# Fitting a nanobody to a Rhodovarius glyoxalase-family protein

The target, a glyoxalase/bleomycin resistance/dioxygenase family protein from Rhodovarius, posed a problem of mixed chemistry. The strands and loops of its site interleaved hydrophobic side chains with polar and charged groups. A binder had to cover the former without stranding the latter away from water.

Target sequence: MIGSHITFLYAENPAPCWDFYEGVLGLALARDQGRVRIYAMPGGGYLGVCQARAPRLAPMERQEGSVMLTLVVDDVPAWHARLAAHGPSPVMLSEAFRIEHFFLQDPAGHVVEVQRFLEPLP

Starting nanobody: QVQLVESGGGSVQAGGSLRLSCAASGSTYSIPIMAWFRQAPGKGREGVAVIDGGKTYADAVKGRFTISQDNAKNTLYLQMNSLKPEDTAMYYCAARVLIVEDPDTPPPKVKDYWGQGTQVTVSS

A model of the two together, with the target as the first chain:
Amino acid sequence: MIGSHITFLYAENPAPCWDFYEGVLGLALARDQGRVRIYAMPGGGYLGVCQARAPRLAPMERQEGSVMLTLVVDDVPAWHARLAAHGPSPVMLSEAFRIEHFFLQDPAGHVVEVQRFLEPLP
Amino acid sequence: QVQLVESGGGSVQAGGSLRLSCAASGSTYSIPIMAWFRQAPGKGREGVAVIDGGKTYADAVKGRFTISQDNAKNTLYLQMNSLKPEDTAMYYCAARVLIVEDPDTPPPKVKDYWGQGTQVTVSS
């Protein structure tokens, strides 16, 4: 039986990401291992942010459809306003998926989606 | 679409200073990841400095170069002090941009945009 999960994000300079996830998003720090911080998600599971093994300064286009972090929230416009300094996209509605959402990049360039469901999940 | 235009390059004696500028246009919100790269003749393009929530520098320029950003003017700067002949290169501004085109399609793309470059030449 799979008991839980951890998704790891990697950054050459992780401290700005630690400040973002812990300070700006307010995720609870579950473990600090020096090069790695692990945050507990309120709904279960964990997000880890780890220093990458080798520094890379070259930008890279992320491969479409690989992995994306989606944060489910109650109030998308309020989170959009809270994240204004971090370059979020406009708030949009998807009728196809029945969600309200927007996207941004974390400090290391990982794509983050912030969304709510228009209809509660079962 | 993002357009990046560098300026401020030129020739300078070793030990001198230059300030590069990169004007960004096309987007109405802040570009979250901005960087300077350089390419010397016969070498690959290498990262110099990045604004990624903090400021990150290549070892070769640490303590001598300072990256900064004026979001009100959509302008990125590179202050280069104590220049050395090995700093001679074409300097490029780059931006990692989130492209959001359709709320009903797969996740948005992250795309890199590059300026045309500005030459920096440091003579001994």

Residues are numbered sequentially along each chain, not by an antibody scheme, and edits always refer to the nanobody. All structures and binding effects here were model predictions, and experiments might show otherwise. The starting design, for which no reliable binding position emerged, served as the first running best.

## 1. D52H and D112E

D52H in CDR2 and D112E in CDR3 left computed binding essentially unchanged. H52 hydrogen-bonded to the backbone of target H86 and Q105, while E112 lay against target P59. With the starting placement uncertain, there were no earlier contacts to compare. Neither edit was kept.

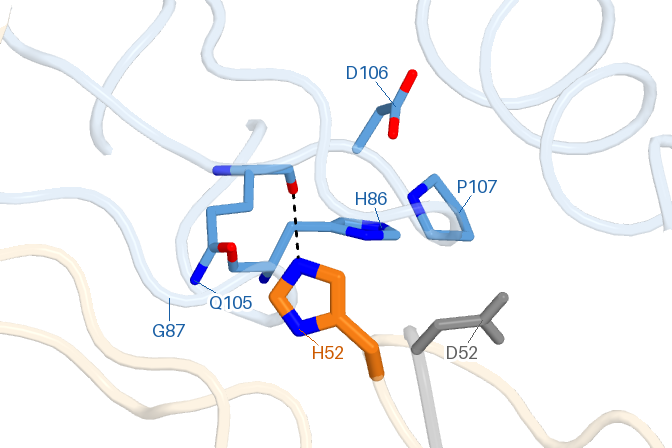
D52H near target H86, Q105 and P107, with the old binder laid onto the new pose, the old side chain gray, the new one orange and target residues blue. Here and below, any dashes link polar atoms that lie close in one sampled model; only those that persist from model to model count as bonds in the text.

## 2. P106R

With P106R in CDR3, computed binding went up sharply. The arginine lay along target F97, I99 and H101, formed a salt bridge with target E113 and hydrogen-bonded to target Q115. Its long hydrocarbon stem and charged tip probably suited this hydrophobic patch with a polar rim, which proline could not serve in both ways. This mutant became the running best.

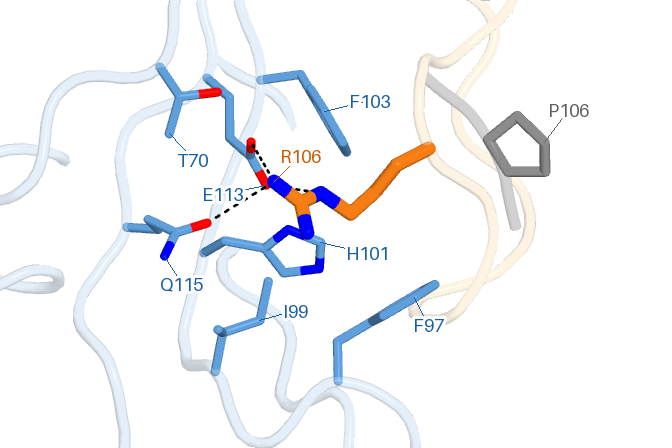
P106R among target F97, I99, H101, E113 and Q115.

## 3. D52H and D112I

Pairing D52H with D112I was predicted to be helpful. Both aspartates had only grazed the target. Now H52 hydrogen-bonded to the backbone of target Q105 and leaned on P107, while I112 and nanobody I33 met target M60.

Replacing poorly engaged charges plausibly helped, though the credit could not be divided. D52H had brought no gain in mutant 1, but there it had a different partner and lacked R106. Both edits were carried forward.

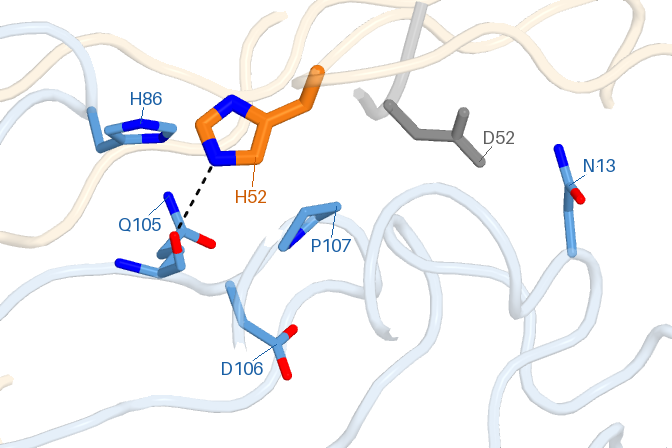
D52H beside target H86, Q105 and P107.

## 4. S30N and R96V

Computed binding went down with S30N in CDR1 and R96V in CDR3. Position 30 stayed at the fringe of the interface. R96, however, had hydrogen-bonded to target Q105 and to the backbone of target P59, R62 and G109. Valine, short and without a side-chain donor, retained only the contact with target M60. The lost network was the likelier cause, and the mutant was dropped.

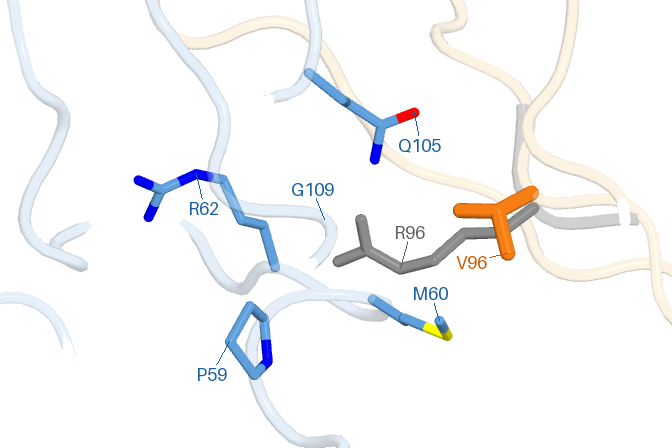
R96V with target P59, M60, R62, Q105 and G109.

## 5. V100L and P103E

The CDR3 edits V100L and P103E were predicted to be harmless but no improvement. L100 touched target M92 and F103 as valine had, while losing S89. E103 preserved proline's contact with target M92 and its backbone hydrogen bond to target H101, and added L93. The main contacts thus survived both replacements, and the running best stood.

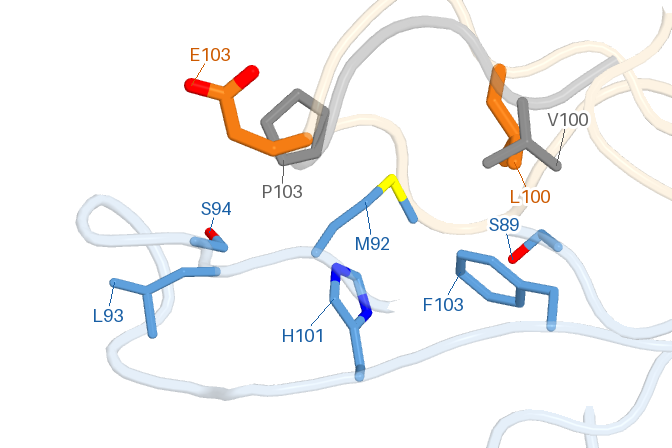
V100L and P103E near target M92, L93, H101 and F103.

## 6. S30T, G53S and R96W

Together, S30T, G53S and R96W were predicted to be harmful. T30 gained a contact with target S89, and S53 in CDR2 remained peripheral. W96 kept its backbone bond to target Q105 but none of arginine's side-chain bonds, and nanobody H52 lost its hold on target Q105 and P107. As in mutant 4, removing R96 was the leading suspect, and a bulky ring appeared to be no substitute. The edits were discarded.

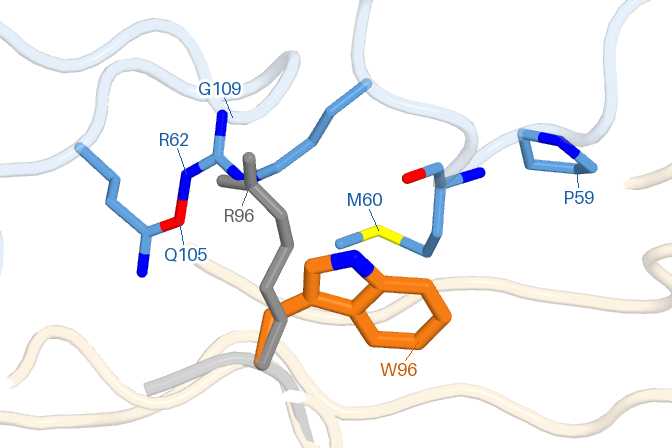
R96W with target P59, M60, R62, Q105 and G109.

## 7. Y29S

Y29S in CDR1 made no appreciable difference to computed binding. The tyrosine had rested on target P90, which serine scarcely reached. Meanwhile, nanobody I31 gained a backbone hydrogen bond with target G87. Either the ring contributed little or the new contacts offset its loss. The edit was not adopted.

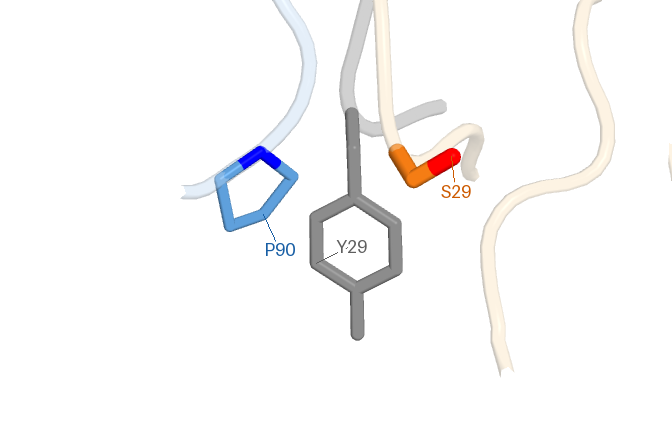
Y29S beside target P90.

## 8. L98Q and P103R

L98Q and P103R, both in CDR3, brought computed binding down. L98 had nestled against target F103, L104 and Q105. Glutamine added a hydrogen bond to the target L104 backbone but lost the F103 contact. R103 made the same contacts as the tolerated glutamate of mutant 5, which suggested that lost hydrophobic contact at position 98 was the larger problem. The running best was retained.

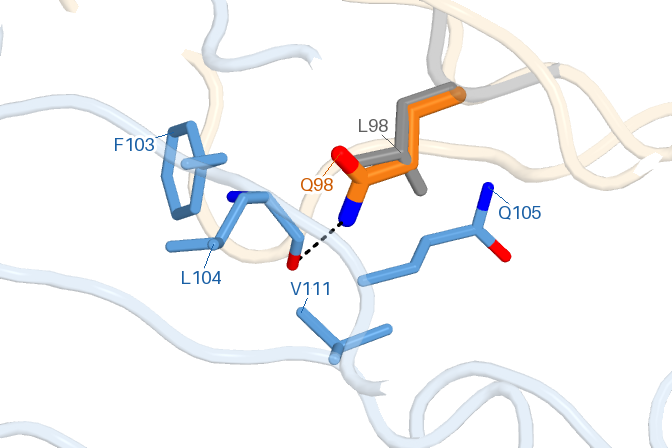
L98Q against target F103, L104, Q105 and V111.

## 9. I31V, A94L and L98R

I31V, A94L and L98R were predicted to be severely harmful. R98 reached target Q105 and V111 but abandoned F103 and L104. V31 exchanged contact with target G87 for a backbone bond to Q105, and L94 found no lasting partner where alanine had brushed target M60.

A charge at position 98 may have suited its hydrophobic surroundings poorly. Yet the whole nanobody shifted, so no single edit could be blamed. All were rejected.

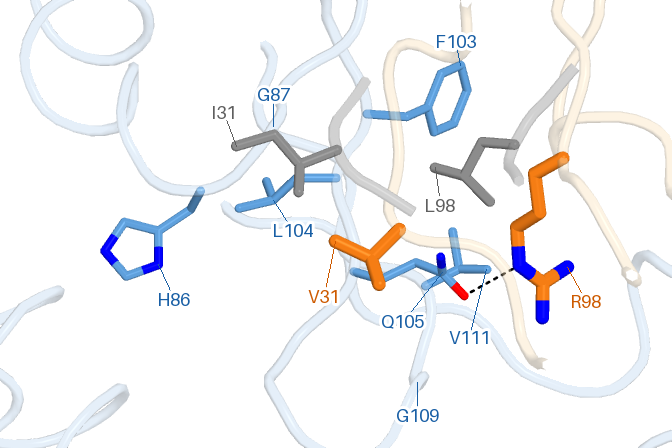
L98R and I31V near target G87, F103, L104, Q105 and V111.

## 10. P103S and R106P

When P103S accompanied the reversion R106P, computed binding went down. S103 still touched target M92 and formed hydrogen bonds with L93 and S94. P106 reached target F97 and F103, but arginine's contacts with target I99, H101, E113 and Q115 were gone. Read alongside mutant 2, this pointed to the missing arginine, and the running best kept R106.

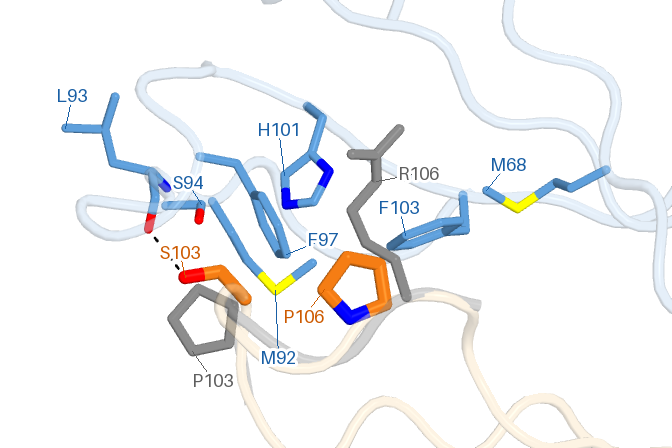
R106P and P103S with target M92, L93, S94, F97 and F103.

## 11. H52Y and D104Y

Introducing tyrosines through H52Y and D104Y was predicted to be harmful. Y52 still met target P107 but lacked histidine's bond to the target Q105 backbone. D104 in CDR3 had hydrogen-bonded to target S94 and touched A96, whereas Y104 made no persistent contact. Neighboring nanobody P103 also lost its contacts. The larger rings apparently could not reproduce the original hydrogen-bond geometry, and neither was kept.

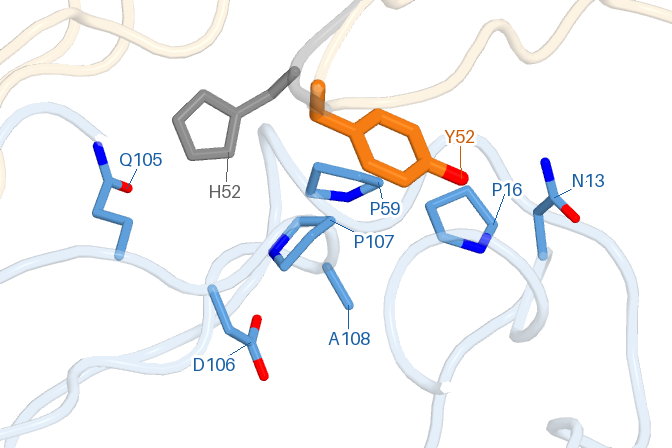
H52Y near target Q105, D106 and P107.

## 12. L98I and P103S

Computed binding held roughly level with L98I and P103S. Isoleucine covered target F103, L104 and Q105 just as leucine had, consistent with a preference for an aliphatic side chain there. S103 maintained the contacts with target M92 and H101 and bonded to the L93 backbone. Its apparent harmlessness strengthened the case against R106P in mutant 10. The running best did not change.

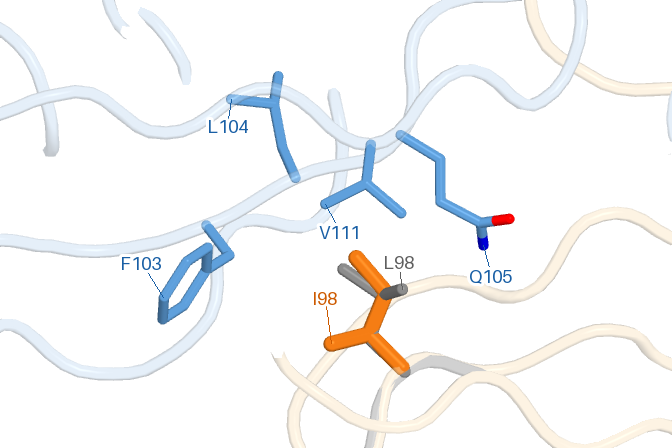
L98I against target F103, L104 and Q105.

## 13. Y29S, S30D and I31G

The adjacent CDR1 edits Y29S, S30D and I31G were predicted to be helpful. S29 gave up the contact with target P90, while D30 hydrogen-bonded to target Q105, which serine had not done. G31 replaced isoleucine's contact with target G87 with a backbone-to-backbone hydrogen bond.

Y29S alone had been neutral, and that backbone bond had appeared in mutant 7 without benefit. The aspartate's bond, perhaps aided by glycine's flexibility, was therefore a plausible but unproven source of the gain. This mutant became the running best.

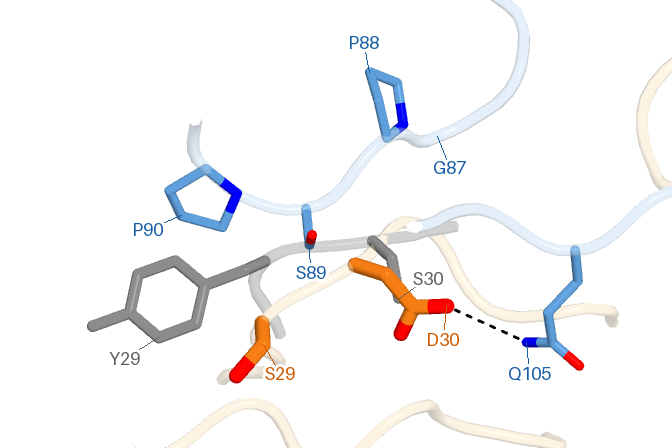
S30D and Y29S near target G87, S89, P90 and Q105.

## 14. I33M and P103H

Computed binding went up with I33M in CDR1 and P103H in CDR3. I33 had touched target P59 and Q105, whereas the longer, more flexible methionine settled against target M60, A108 and G109. H103 kept the contacts with target M92 and H101 and added a bond to the L93 backbone. Serine had made that bond without a net gain, hinting that methionine mattered more, though neither edit was tried alone. Both were carried forward.

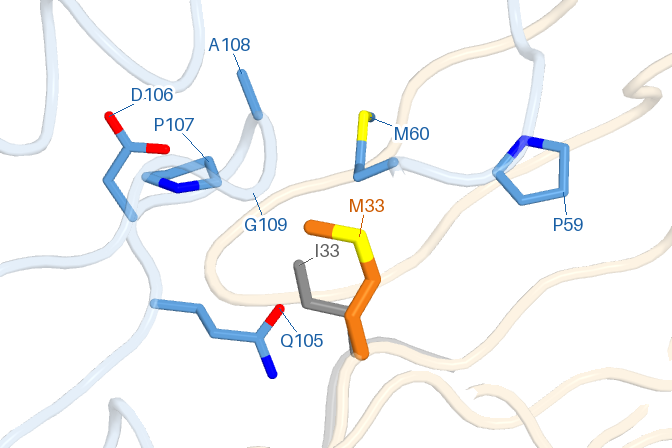
I33M among target P59, M60, Q105, A108 and G109.

## 15. G54E and V97F

The combination of G54E in CDR2 and V97F in CDR3 was predicted to be harmful. Glycine had only skimmed target P16, but glutamate placed a negative charge near target D19, probably causing repulsion. F97, like valine, hardly engaged target Q105. The hydrogen bonds from nanobody D30 and G31 also disappeared. The mutant was set aside.

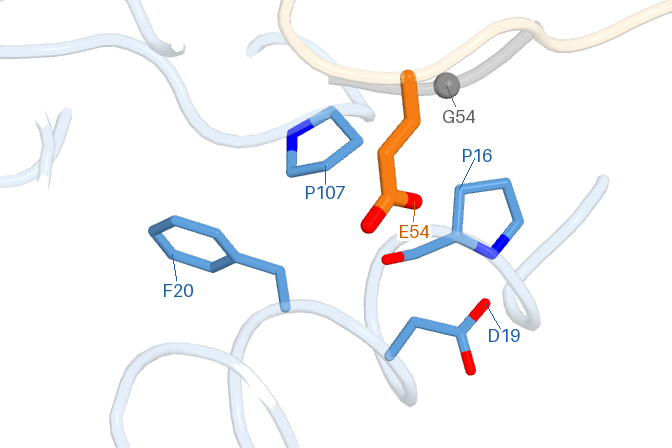
G54E near target P16, D19 and F20.

## 16. P108V

P108V in CDR3 sent computed binding down. Valine touched target F103 and V111 just as proline had, so the local contacts did not explain the result. Elsewhere, nanobody H103 lost target M92 and L93, and nanobody M33 lost target A108. Proline's rigid ring may have held the loop in a useful shape, and it was retained.

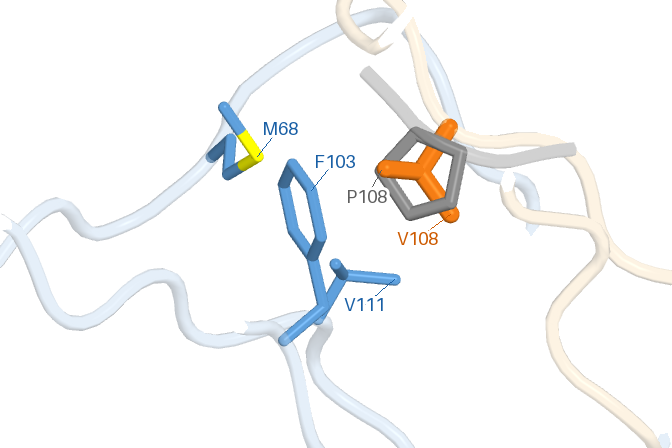
P108V beside target M68, F103 and V111.

## The best design and what the target favored

Mutant 14 was the best overall, with a confidently modelled interface and far better predicted binding than the start. It carried Y29S, S30D, I31G, I33M, D52H, P103H, P106R and D112I.

Final nanobody: QVQLVESGGGSVQAGGSLRLSCAASGSTSDGPMMAWFRQAPGKGREGVAVIHGGKTYADAVKGRFTISQDNAKNTLYLQMNSLKPEDTAMYYCAARVLIVEDHDTRPPKVKIYWGQGTQVTVSS

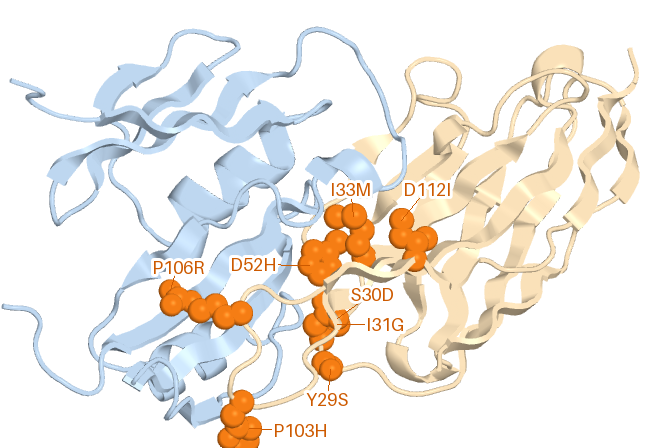
The final complex, with the target pale blue, the nanobody pale orange and side chains that differ from the start shown as orange spheres.

The predictions most clearly favored arginine at nanobody position 106, spanning the target's F97 and I99 to reach E113 and Q115. They also favored an aliphatic residue at nanobody position 98 over target F103, with proline at 108 on the same patch.

Evidence from combined edits supported hydrogen-bonding side chains around target Q105, supplied by nanobody R96, H52 and D30. It also supported nanobody M33 against target M60 and nanobody D104 beside target S94. Nanobody position 103 tolerated varied side chains.

The predictions argued against removing either interface arginine, placing polar residues at nanobody position 98, trading its H52 and D104 for tyrosines, loosening CDR3 at P108, or bringing a negative charge close to target D19.